The target is a peptidylprolyl isomerase from Myxococcales, and the starting design is a 65-residue minibinder that rests against it mainly through a strand and a loop.

Target sequence: MSERLRDAAIALGVAFGLGGCVLSTHTPPGTPPDVPEPPPATPVAEEDTGPRTIRARHVLVSFAGGTRAASYVTRTREEAYARASEIREQILAGEDFAEIAREYSDDRGSAQVGGELGEFKRNQMVKPFADAAFALEPGGVSEVIESEFGFHVIQRTE

Starting binder sequence: MNNMKAYLLYFKDDGKETMIAGLVESDKDKDEITDEEIREMVRSRILYPPDYEFDVDDVELKEVN

The two are predicted to dock like this:
Amino acid sequence: MSERLRDAAIALGVAFGLGGCVLSTHTPPGTPPDVPEPPPATPVAEEDTGPRTIRARHVLVSFAGGTRAASYVTRTREEAYARASEIREQILAGEDFAEIAREYSDDRGSAQVGGELGEFKRNQMVKPFADAAFALEPGGVSEVIESEFGFHVIQRTE
Amino acid sequence: MNNMKAYLLYFKDDGKETMIAGLVESDKDKDEITDEEIREMVRSRILYPPDYEFDVDDVELKEVN
């Protein structure tokens, strides 16, 4: 009887992979019971801190063999990343996003409208795109983001 | 000989245009495009999850030109 209680007490709570030489005493995340009931997240929960919809535009650089890559695309994955990185630098330098999208985007459906995607919900886009786009502030430009379709440069416009 | 027309596909929510599904070309007039063709046009868009569910009646085509 009591042996089980002692055994349980000795078995737990000792594992910290501290990065480098940080202070060491951070106990494992036992549930701290006295923060009682982390309150049910306040009524302004995570959903309220993120928008339900955003408006964004993007440039896609696809590569041969990527999902739905057009037949004219012959660049390798590495070349596509380099090209997307150059495109991102041009956008950050103030070049016109819509002109870049018309000229360089392999997403032909949006390229002709300057890369514009309209107003969308998170579940309307593939996850890596949605995660990056919804993390932006209005006006923000993403890192180069890879999806199964290639590499994206995303700008949230609203 | 039908000229290719360009259509902007977009979703509507309560009459408001929301997401732009893309620009597609067709040799058909708008009223000749079937529901199945609209589904294919939307599903060929490269940003949608492969299992994205939508009602074709929420998709509108706007001829551009």
């Amino acid at each position: 009887m009591s042996e089980r209680l002692r055994d349980a007490a000795i078995a737990l709570g000792v594992a910290f992979g501290l990065g480098g030489c940080v202070l060491s005493t951070h106990t494992p995340p036992g549930t701290p019971p006295d923060v009682p009931e982390p309150p049910p997240a306040t009524p302004v929960a995570e959903e309220d801190t993120g928008p339900r919809t955003i408006r964004a535009r993007h440039v896609l650089v696809s590569f041969a063999g990527g999902t739905r890559a057009a037949s004219y695309v012959t660049r390798t994955r590495e070349e596509a990343y380099a090209r997307a990185s150059e495109i991102r630098e041009q956008i950050l330098a103030g070049e016109d996003f819509a002109e870049i999208a018309r000229e360089y985007s392999d997403d032909r459906g949006s390229a002709q409208v300057g890369g514009e995607l309209g107003e969308f919900k998170r579940n309307q886009m593939v996850k890596p795109f949605a995660d990056a786009a919804f993390a932006l502030e209005p006006g923000g430009v993403s890192e180069v983001i890879e999806s199964e379709f290639g590499f994206h440069v995303i700008q949230r416009t609203e | 000989m039908n000229n290719m027309k360009a259509y902007l596909l977009y979703f509507k929510d309560d009459g408001k245009e929301t997401m732009i599904a893309g620009l597609v070309e067709s040799d058909k007039d708008k009223d000749e495009i079937t529901d199945e063709e609209i589904r294919e046009m939307v599903r060929s868009r490269i940003l949608y999850p492969p299992d994205y569910e939508f009602d074709v009646d929420d998709v509108e085509l706007k001829e551009v030109n």

Binder residues T18, M19 and I20 form backbone hydrogen bonds with the target strand carrying L117 and E119. In the binder's loop, L47 nestles among target H58, L117, M125 and F129, while its neighbour I46 lies against target L60, R68, D107 and F149. All structures and binding outcomes here are computed predictions, not measurements. Each variant is built on the best design so far, called the parent.

## Variant 1

Problem: Binder loop residue Y48 only grazes target Q124, V126 and F149. What does Y to I at position 48 do?

Solution: Predicted binding is stronger, and this variant becomes the parent. I48 itself makes little contact, but binder P49 gains target V126 and binder Y52 gains target N123, suggesting that the loop settles more closely.

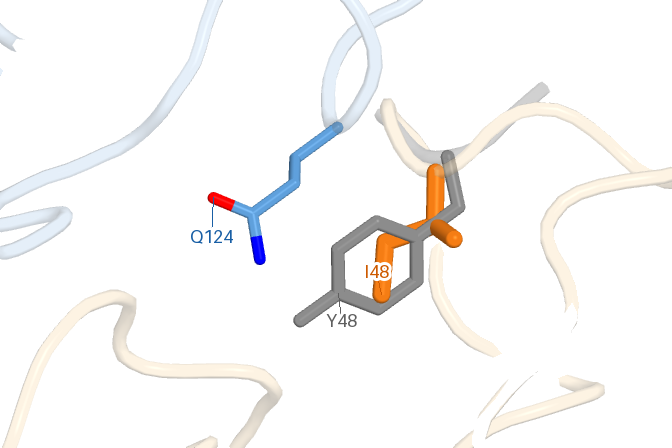
Y to I at position 48 near target Q124, with the old side chain gray, the new one orange and target residues blue. Here and below, any dashes link polar atoms that lie close in one sampled model; only those that persist from model to model count as bonds in the text.

## Variant 2

Problem: Binder strand residue L23 touches target G109 and Q112, and L47 occupies the pocket around target M125. How do L to T at position 23 and L to W at position 47 fare?

Solution: The pair weakens predicted binding. T23 hydrogen-bonds to target Q112, while W47 loses target H58 and F129. Tryptophan may be too bulky, though either substitution could be responsible.

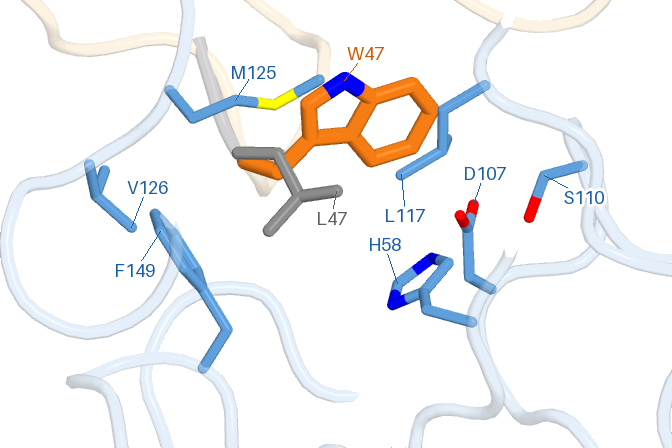
L to W at position 47 among target H58, L117 and M125.

## Variant 3

Problem: In the binder's loop, I46 touches target R68, D107 and F149, and P49 touches target Q124, M125 and V126. What follows from I to L at position 46 and P to T at position 49?

Solution: Predicted binding is weaker. L46 keeps the same partners, and T49 trades packing against target Q124 for a backbone hydrogen bond. The parent's salt bridge from binder D13 to target K121 disappears, but no single cause stands out.

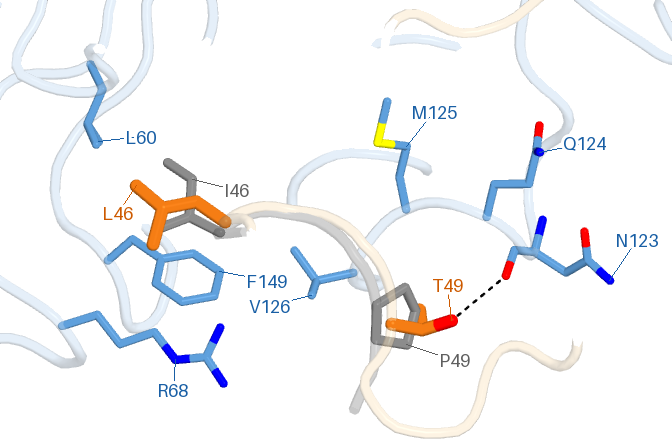
I to L at position 46 and P to T at position 49, with target R68, Q124 and F149.

## Variant 4

Problem: Binder P49 lies along target Q124, M125 and V126. What happens with P to E at position 49?

Solution: Predicted binding is about the same, so the parent stays. E49 touches target M125 and forms a backbone hydrogen bond with Q124. Binder D13 again loses its salt bridge, so neither that bridge nor the proline seems essential.

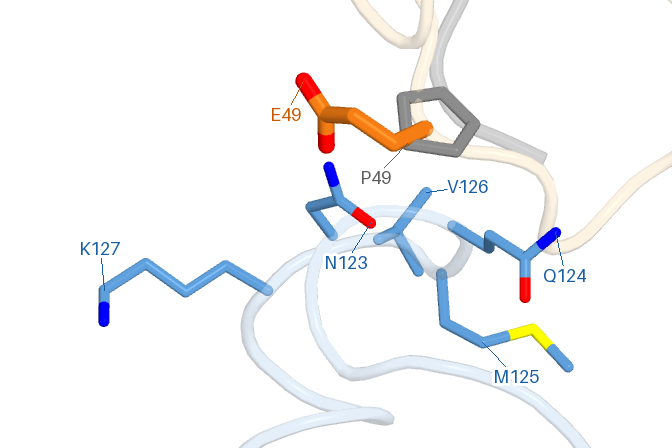
P to E at position 49 beside target Q124, M125 and V126.

## Variant 5

Problem: Besides filling its pocket, binder L47 forms a backbone hydrogen bond with target V126. What is the effect of L to P at position 47?

Solution: Little changes in predicted binding, and leucine stays. P47 keeps the bond and pocket contacts and adds target F149, although binder D13 and R45 lose salt bridges. Its nonpolar ring probably stands in for leucine.

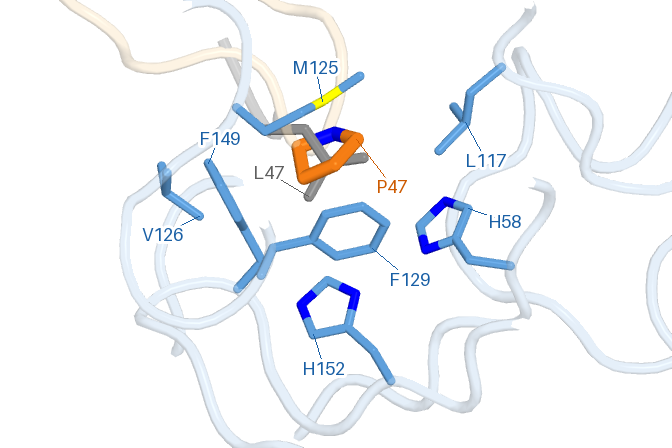
L to P at position 47 among target H58, F129 and F149.

## Variant 6

Problem: On the binder's strands, F11 brushes target Q124 and E17 has no lasting contact. What comes of F to W at position 11 and E to M at position 17?

Solution: Predicted binding weakens. W11 presses against target Q124, and M17 finds no steady partner. Binder T18 loses its backbone bond to target E119, and binder M19 loses target F120 and Q124, perhaps because the larger ring crowds the strand.

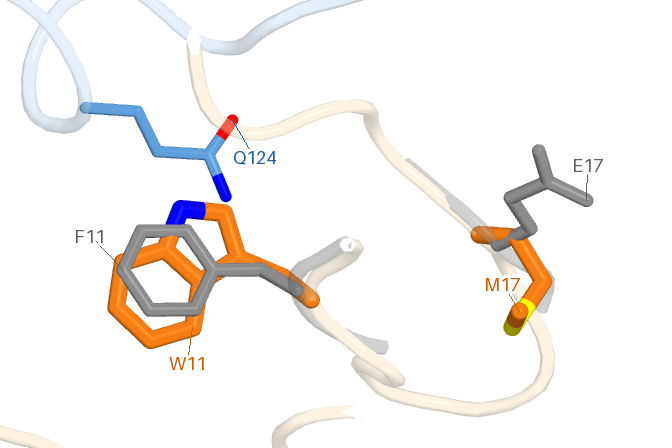
F to W at position 11 and E to M at position 17 with target Q124, the old binder overlaid on the new pose.

## Variant 7

Problem: Binder helix residue S44 hardly reaches target R68, while L47 sits in the pocket. How do S to M at position 44 and L to V at position 47 compare with the parent?

Solution: Predicted binding is similar, and neither is kept. M44 rests against target R68, while the shorter V47 retains target M125 and F129 but loses H58 and L117. A gain may offset a loss.

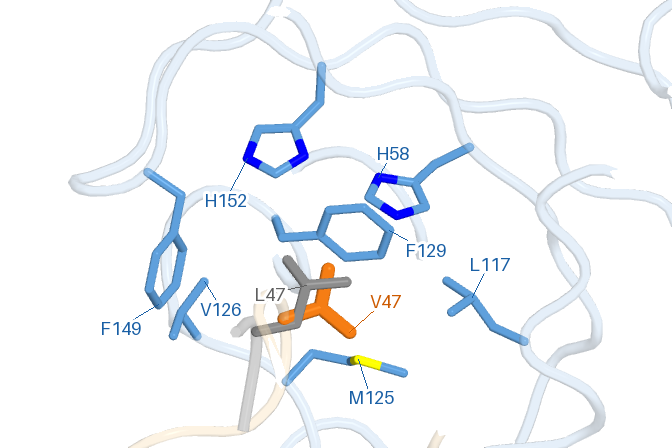
L to V at position 47 with target L117, M125 and F129.

## Variant 8

Problem: Binder L47 contacts target H58, L117, M125 and F129. What about L to F at position 47?

Solution: Predicted binding holds roughly level, and the parent is retained. F47 keeps all those partners except F129, so the pocket appears to accept several nonpolar shapes.

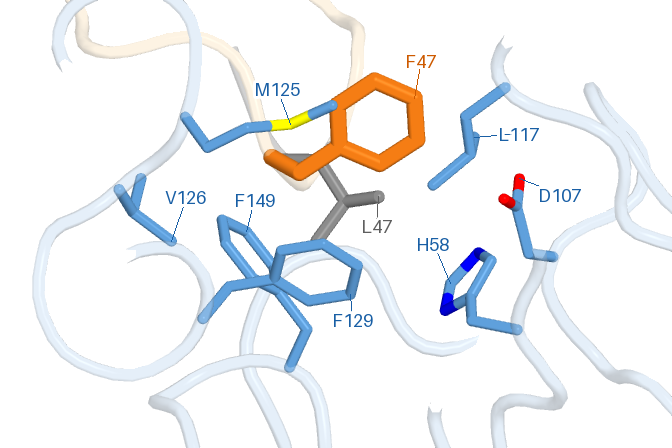
L to F at position 47 among target H58, L117 and M125.

## Variant 9

Problem: Binder L23 meets target G109 and Q112, and binder P49 meets target Q124, M125 and V126. What do L to Y at position 23 and P to W at position 49 do?

Solution: Together they give weaker predicted binding. Y23 keeps both partners, but W49 retains only Q124. A poor fit of the large ring is plausible, though the substitutions are not tested separately.

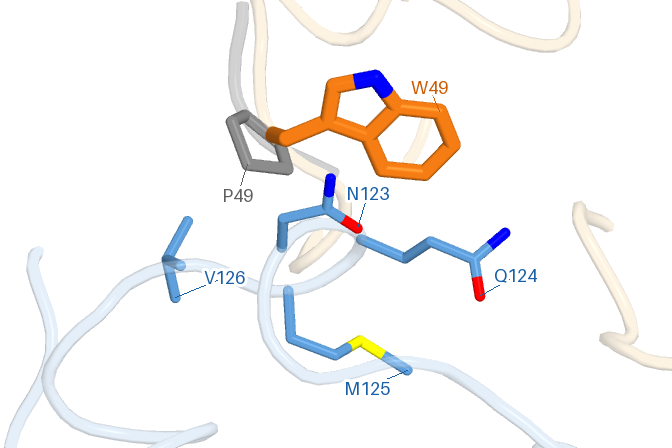
P to W at position 49 beside target Q124, M125 and V126.

## Variant 10

Problem: Binder loop residue I20 lies on target E116, L117 and G118, and binder I46 on target R68, D107 and F149. How do I to L at position 20 and I to V at position 46 fare?

Solution: Predicted binding is essentially unchanged, and neither carries forward. L20 now touches target S110 and L117, keeping its backbone bond, while V46 has the same partners as before. These similar side chains probably do similar jobs.

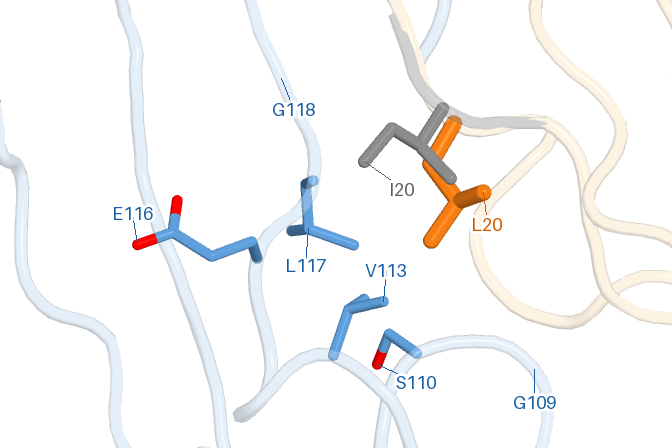
I to L at position 20 with target S110, E116, L117 and G118.

## Variant 11

Problem: Binder L47 is surrounded by target H58, L117, M125 and F129. What follows from L to K at position 47?

Solution: Predicted binding is much weaker, and the binder can no longer be placed reliably on the target. The likely reason is the cost of burying a charge in a largely nonpolar pocket.

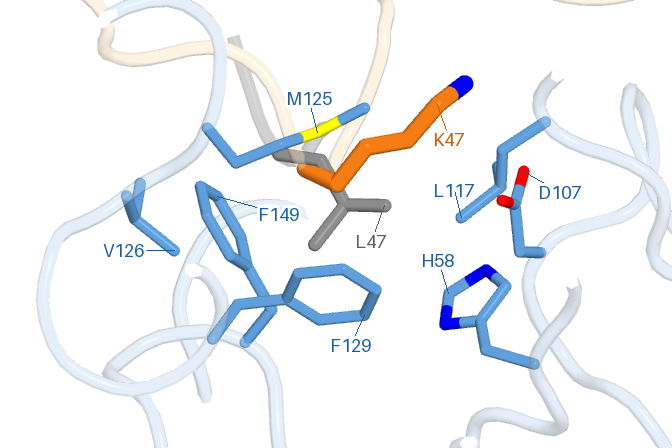
L to K at position 47 with target H58, M125 and F129.

## Variant 12

Problem: Binder I46 contacts target R68, D107 and F149, while binder I48 skims target Q124 and V126. What happens with I to Y at position 46 and I to F at position 48?

Solution: The result is weaker predicted binding. Y46 adds target L60 and a hydrogen bond to the R68 backbone, while F48 makes only glancing contact. Binder Y52 loses target N123, so an aromatic ring at 48 may undo the earlier gain, although Y46 could also contribute.

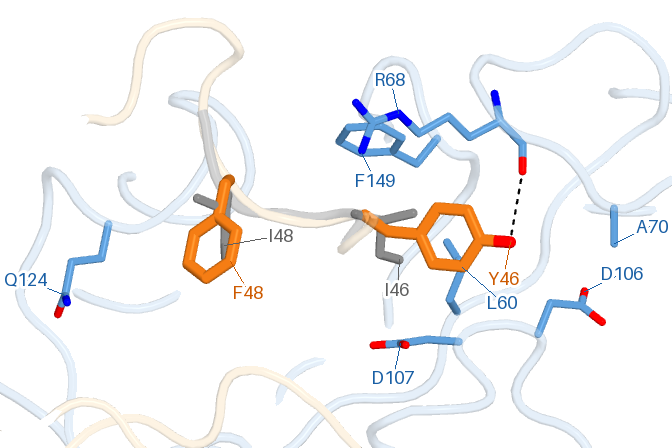
I to Y at position 46 and I to F at position 48, with target L60, R68, Q124 and F149.

## Variant 13

Problem: Binder strand residue D13 forms a salt bridge with target K121. What does D to E at position 13 change?

Solution: Predicted binding strengthens, and E13 joins I48 in the parent. The bridge persists, and binder S44 gains a backbone hydrogen bond to target R68. The longer side chain may reach the lysine more comfortably.

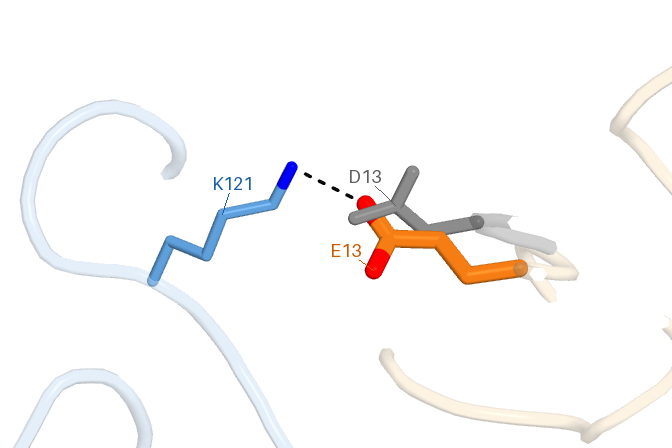
D to E at position 13 beside target K121.

## Variant 14

Problem: Binder strand residue A21 has no consistent target contact. What is the effect of A to G at position 21?

Solution: Predicted binding becomes far weaker. G21 only brushes target D107, G109, S110 and L117. Binder T18 loses its backbone bond to target E119, and binder M19 loses target F120. Glycine's flexibility probably loosens the segment that pairs with the target.

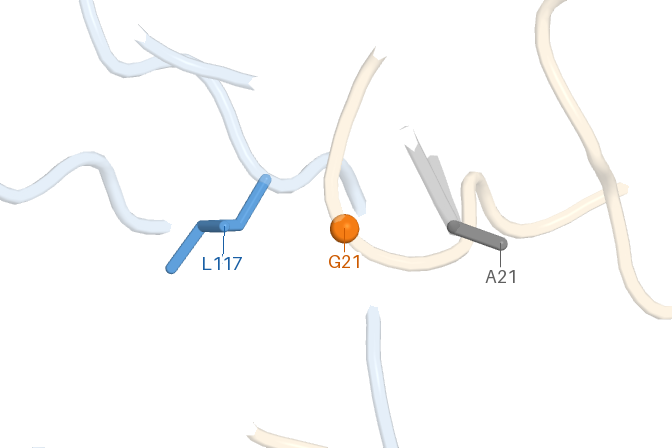
A to G at position 21 near target L117.

## Variant 15

Problem: Binder loop residue Y52 touches target N123 and Q124, hydrogen-bonding to the latter. How does Y to L at position 52 compare?

Solution: There is little difference in predicted binding, and tyrosine stays. L52 keeps only the packing against Q124, which suggests that the hydrogen bond and the N123 contact are dispensable.

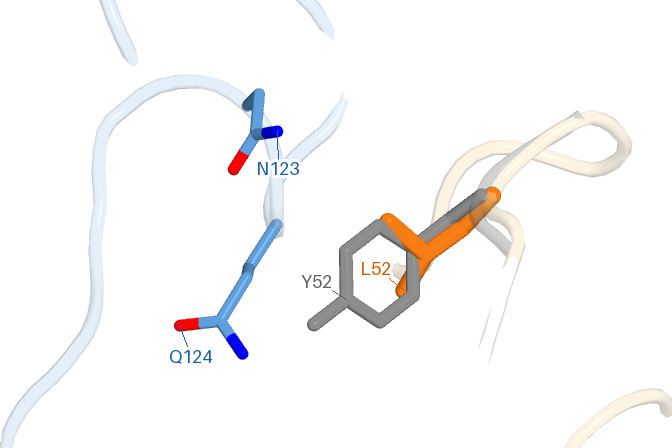
Y to L at position 52 beside target N123 and Q124.

## Variant 16

Problem: Binder F11 still lightly touches target Q124. What does F to W at position 11 do by itself?

Solution: It makes predicted binding much weaker. W11 leans on Q124 while, as in variant 6, binder T18 and M19 lose their respective contacts with target E119 and F120. The larger ring apparently gains contact at the expense of strand pairing.

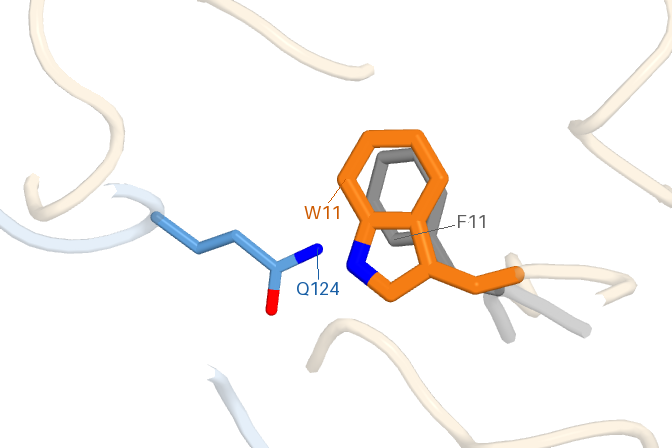
F to W at position 11 beside target Q124.

## Variant 17

Problem: In the parent, binder helix residue R43 makes only faint contact with target R68. What comes of R to W at position 43?

Solution: Predicted binding is weaker. W43 forms a backbone hydrogen bond to target R68 while binder S44 loses its own, an exchange that does not readily explain the decline.

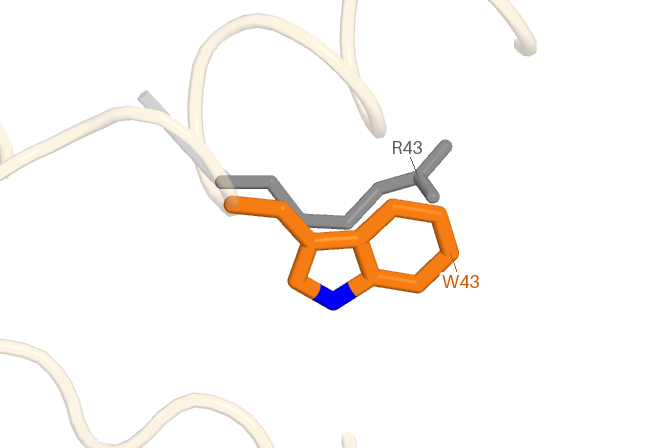
R to W at position 43, with no target residue near enough to show.

## Variant 18

Problem: Binder L23 touches target G109 and Q112, with a backbone bond to G109, and binder S44 has a backbone hydrogen bond to target R68. What do L to I at position 23 and S to K at position 44 do?

Solution: Predicted binding is stronger, and both are kept. The backbone bonds persist, and I23 lies against target Q112 and V113, while binder L8 loses V113. Isoleucine generally suits strands and lysine helices, so either or both may help.

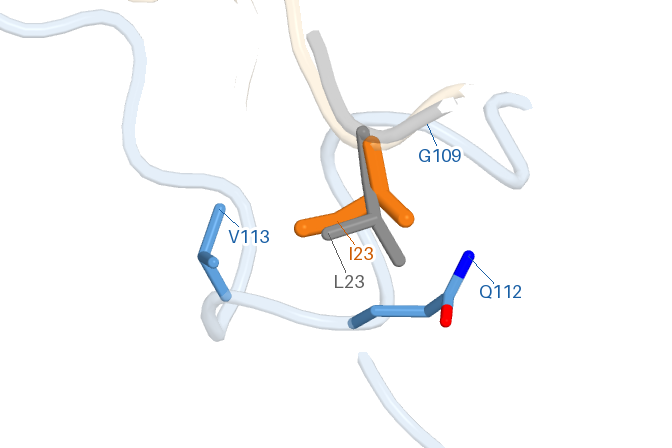
L to I at position 23 with target G109, Q112 and V113.

## What this target wants

The best design overall is variant 18, which carries E13, I23, K44 and I48. Its predicted binding is much stronger than the starting design's, and its interface is modelled with confidence.

Final binder sequence: MNNMKAYLLYFKEDGKETMIAGIVESDKDKDEITDEEIREMVRKRILIPPDYEFDVDDVELKEVN

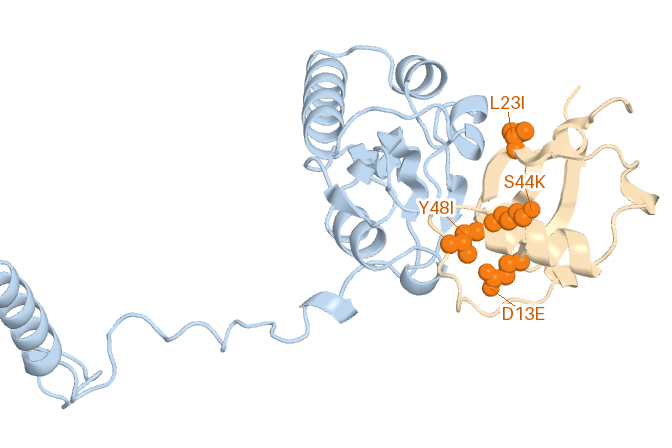
The final complex, with the target pale blue, the binder pale orange and side chains that differ from the start as orange spheres.

The predictions favor backbone pairing between binder positions 18 to 20 and target L117 and E119, together with a nonpolar side chain at binder position 47 in the pocket around target M125 and F129. Leucine, proline and phenylalanine serve about equally there. They also favor branched nonpolar residues at binder positions 20 and 46, isoleucine over tyrosine at 48, and glutamate at 13 facing target K121. Binder I23 and K44 are supported as a pair, while positions 49 and 52 allow some variation.

The predictions argue most strongly against lysine at binder position 47, glycine at 21 and tryptophan at 11, the last two apparently because they disturb the paired strand. Tryptophan at 43 is also disfavored. Large aromatic residues at 23, 46 and 49, and tryptophan at 47, deserve caution, although the evidence against them comes only from paired substitutions.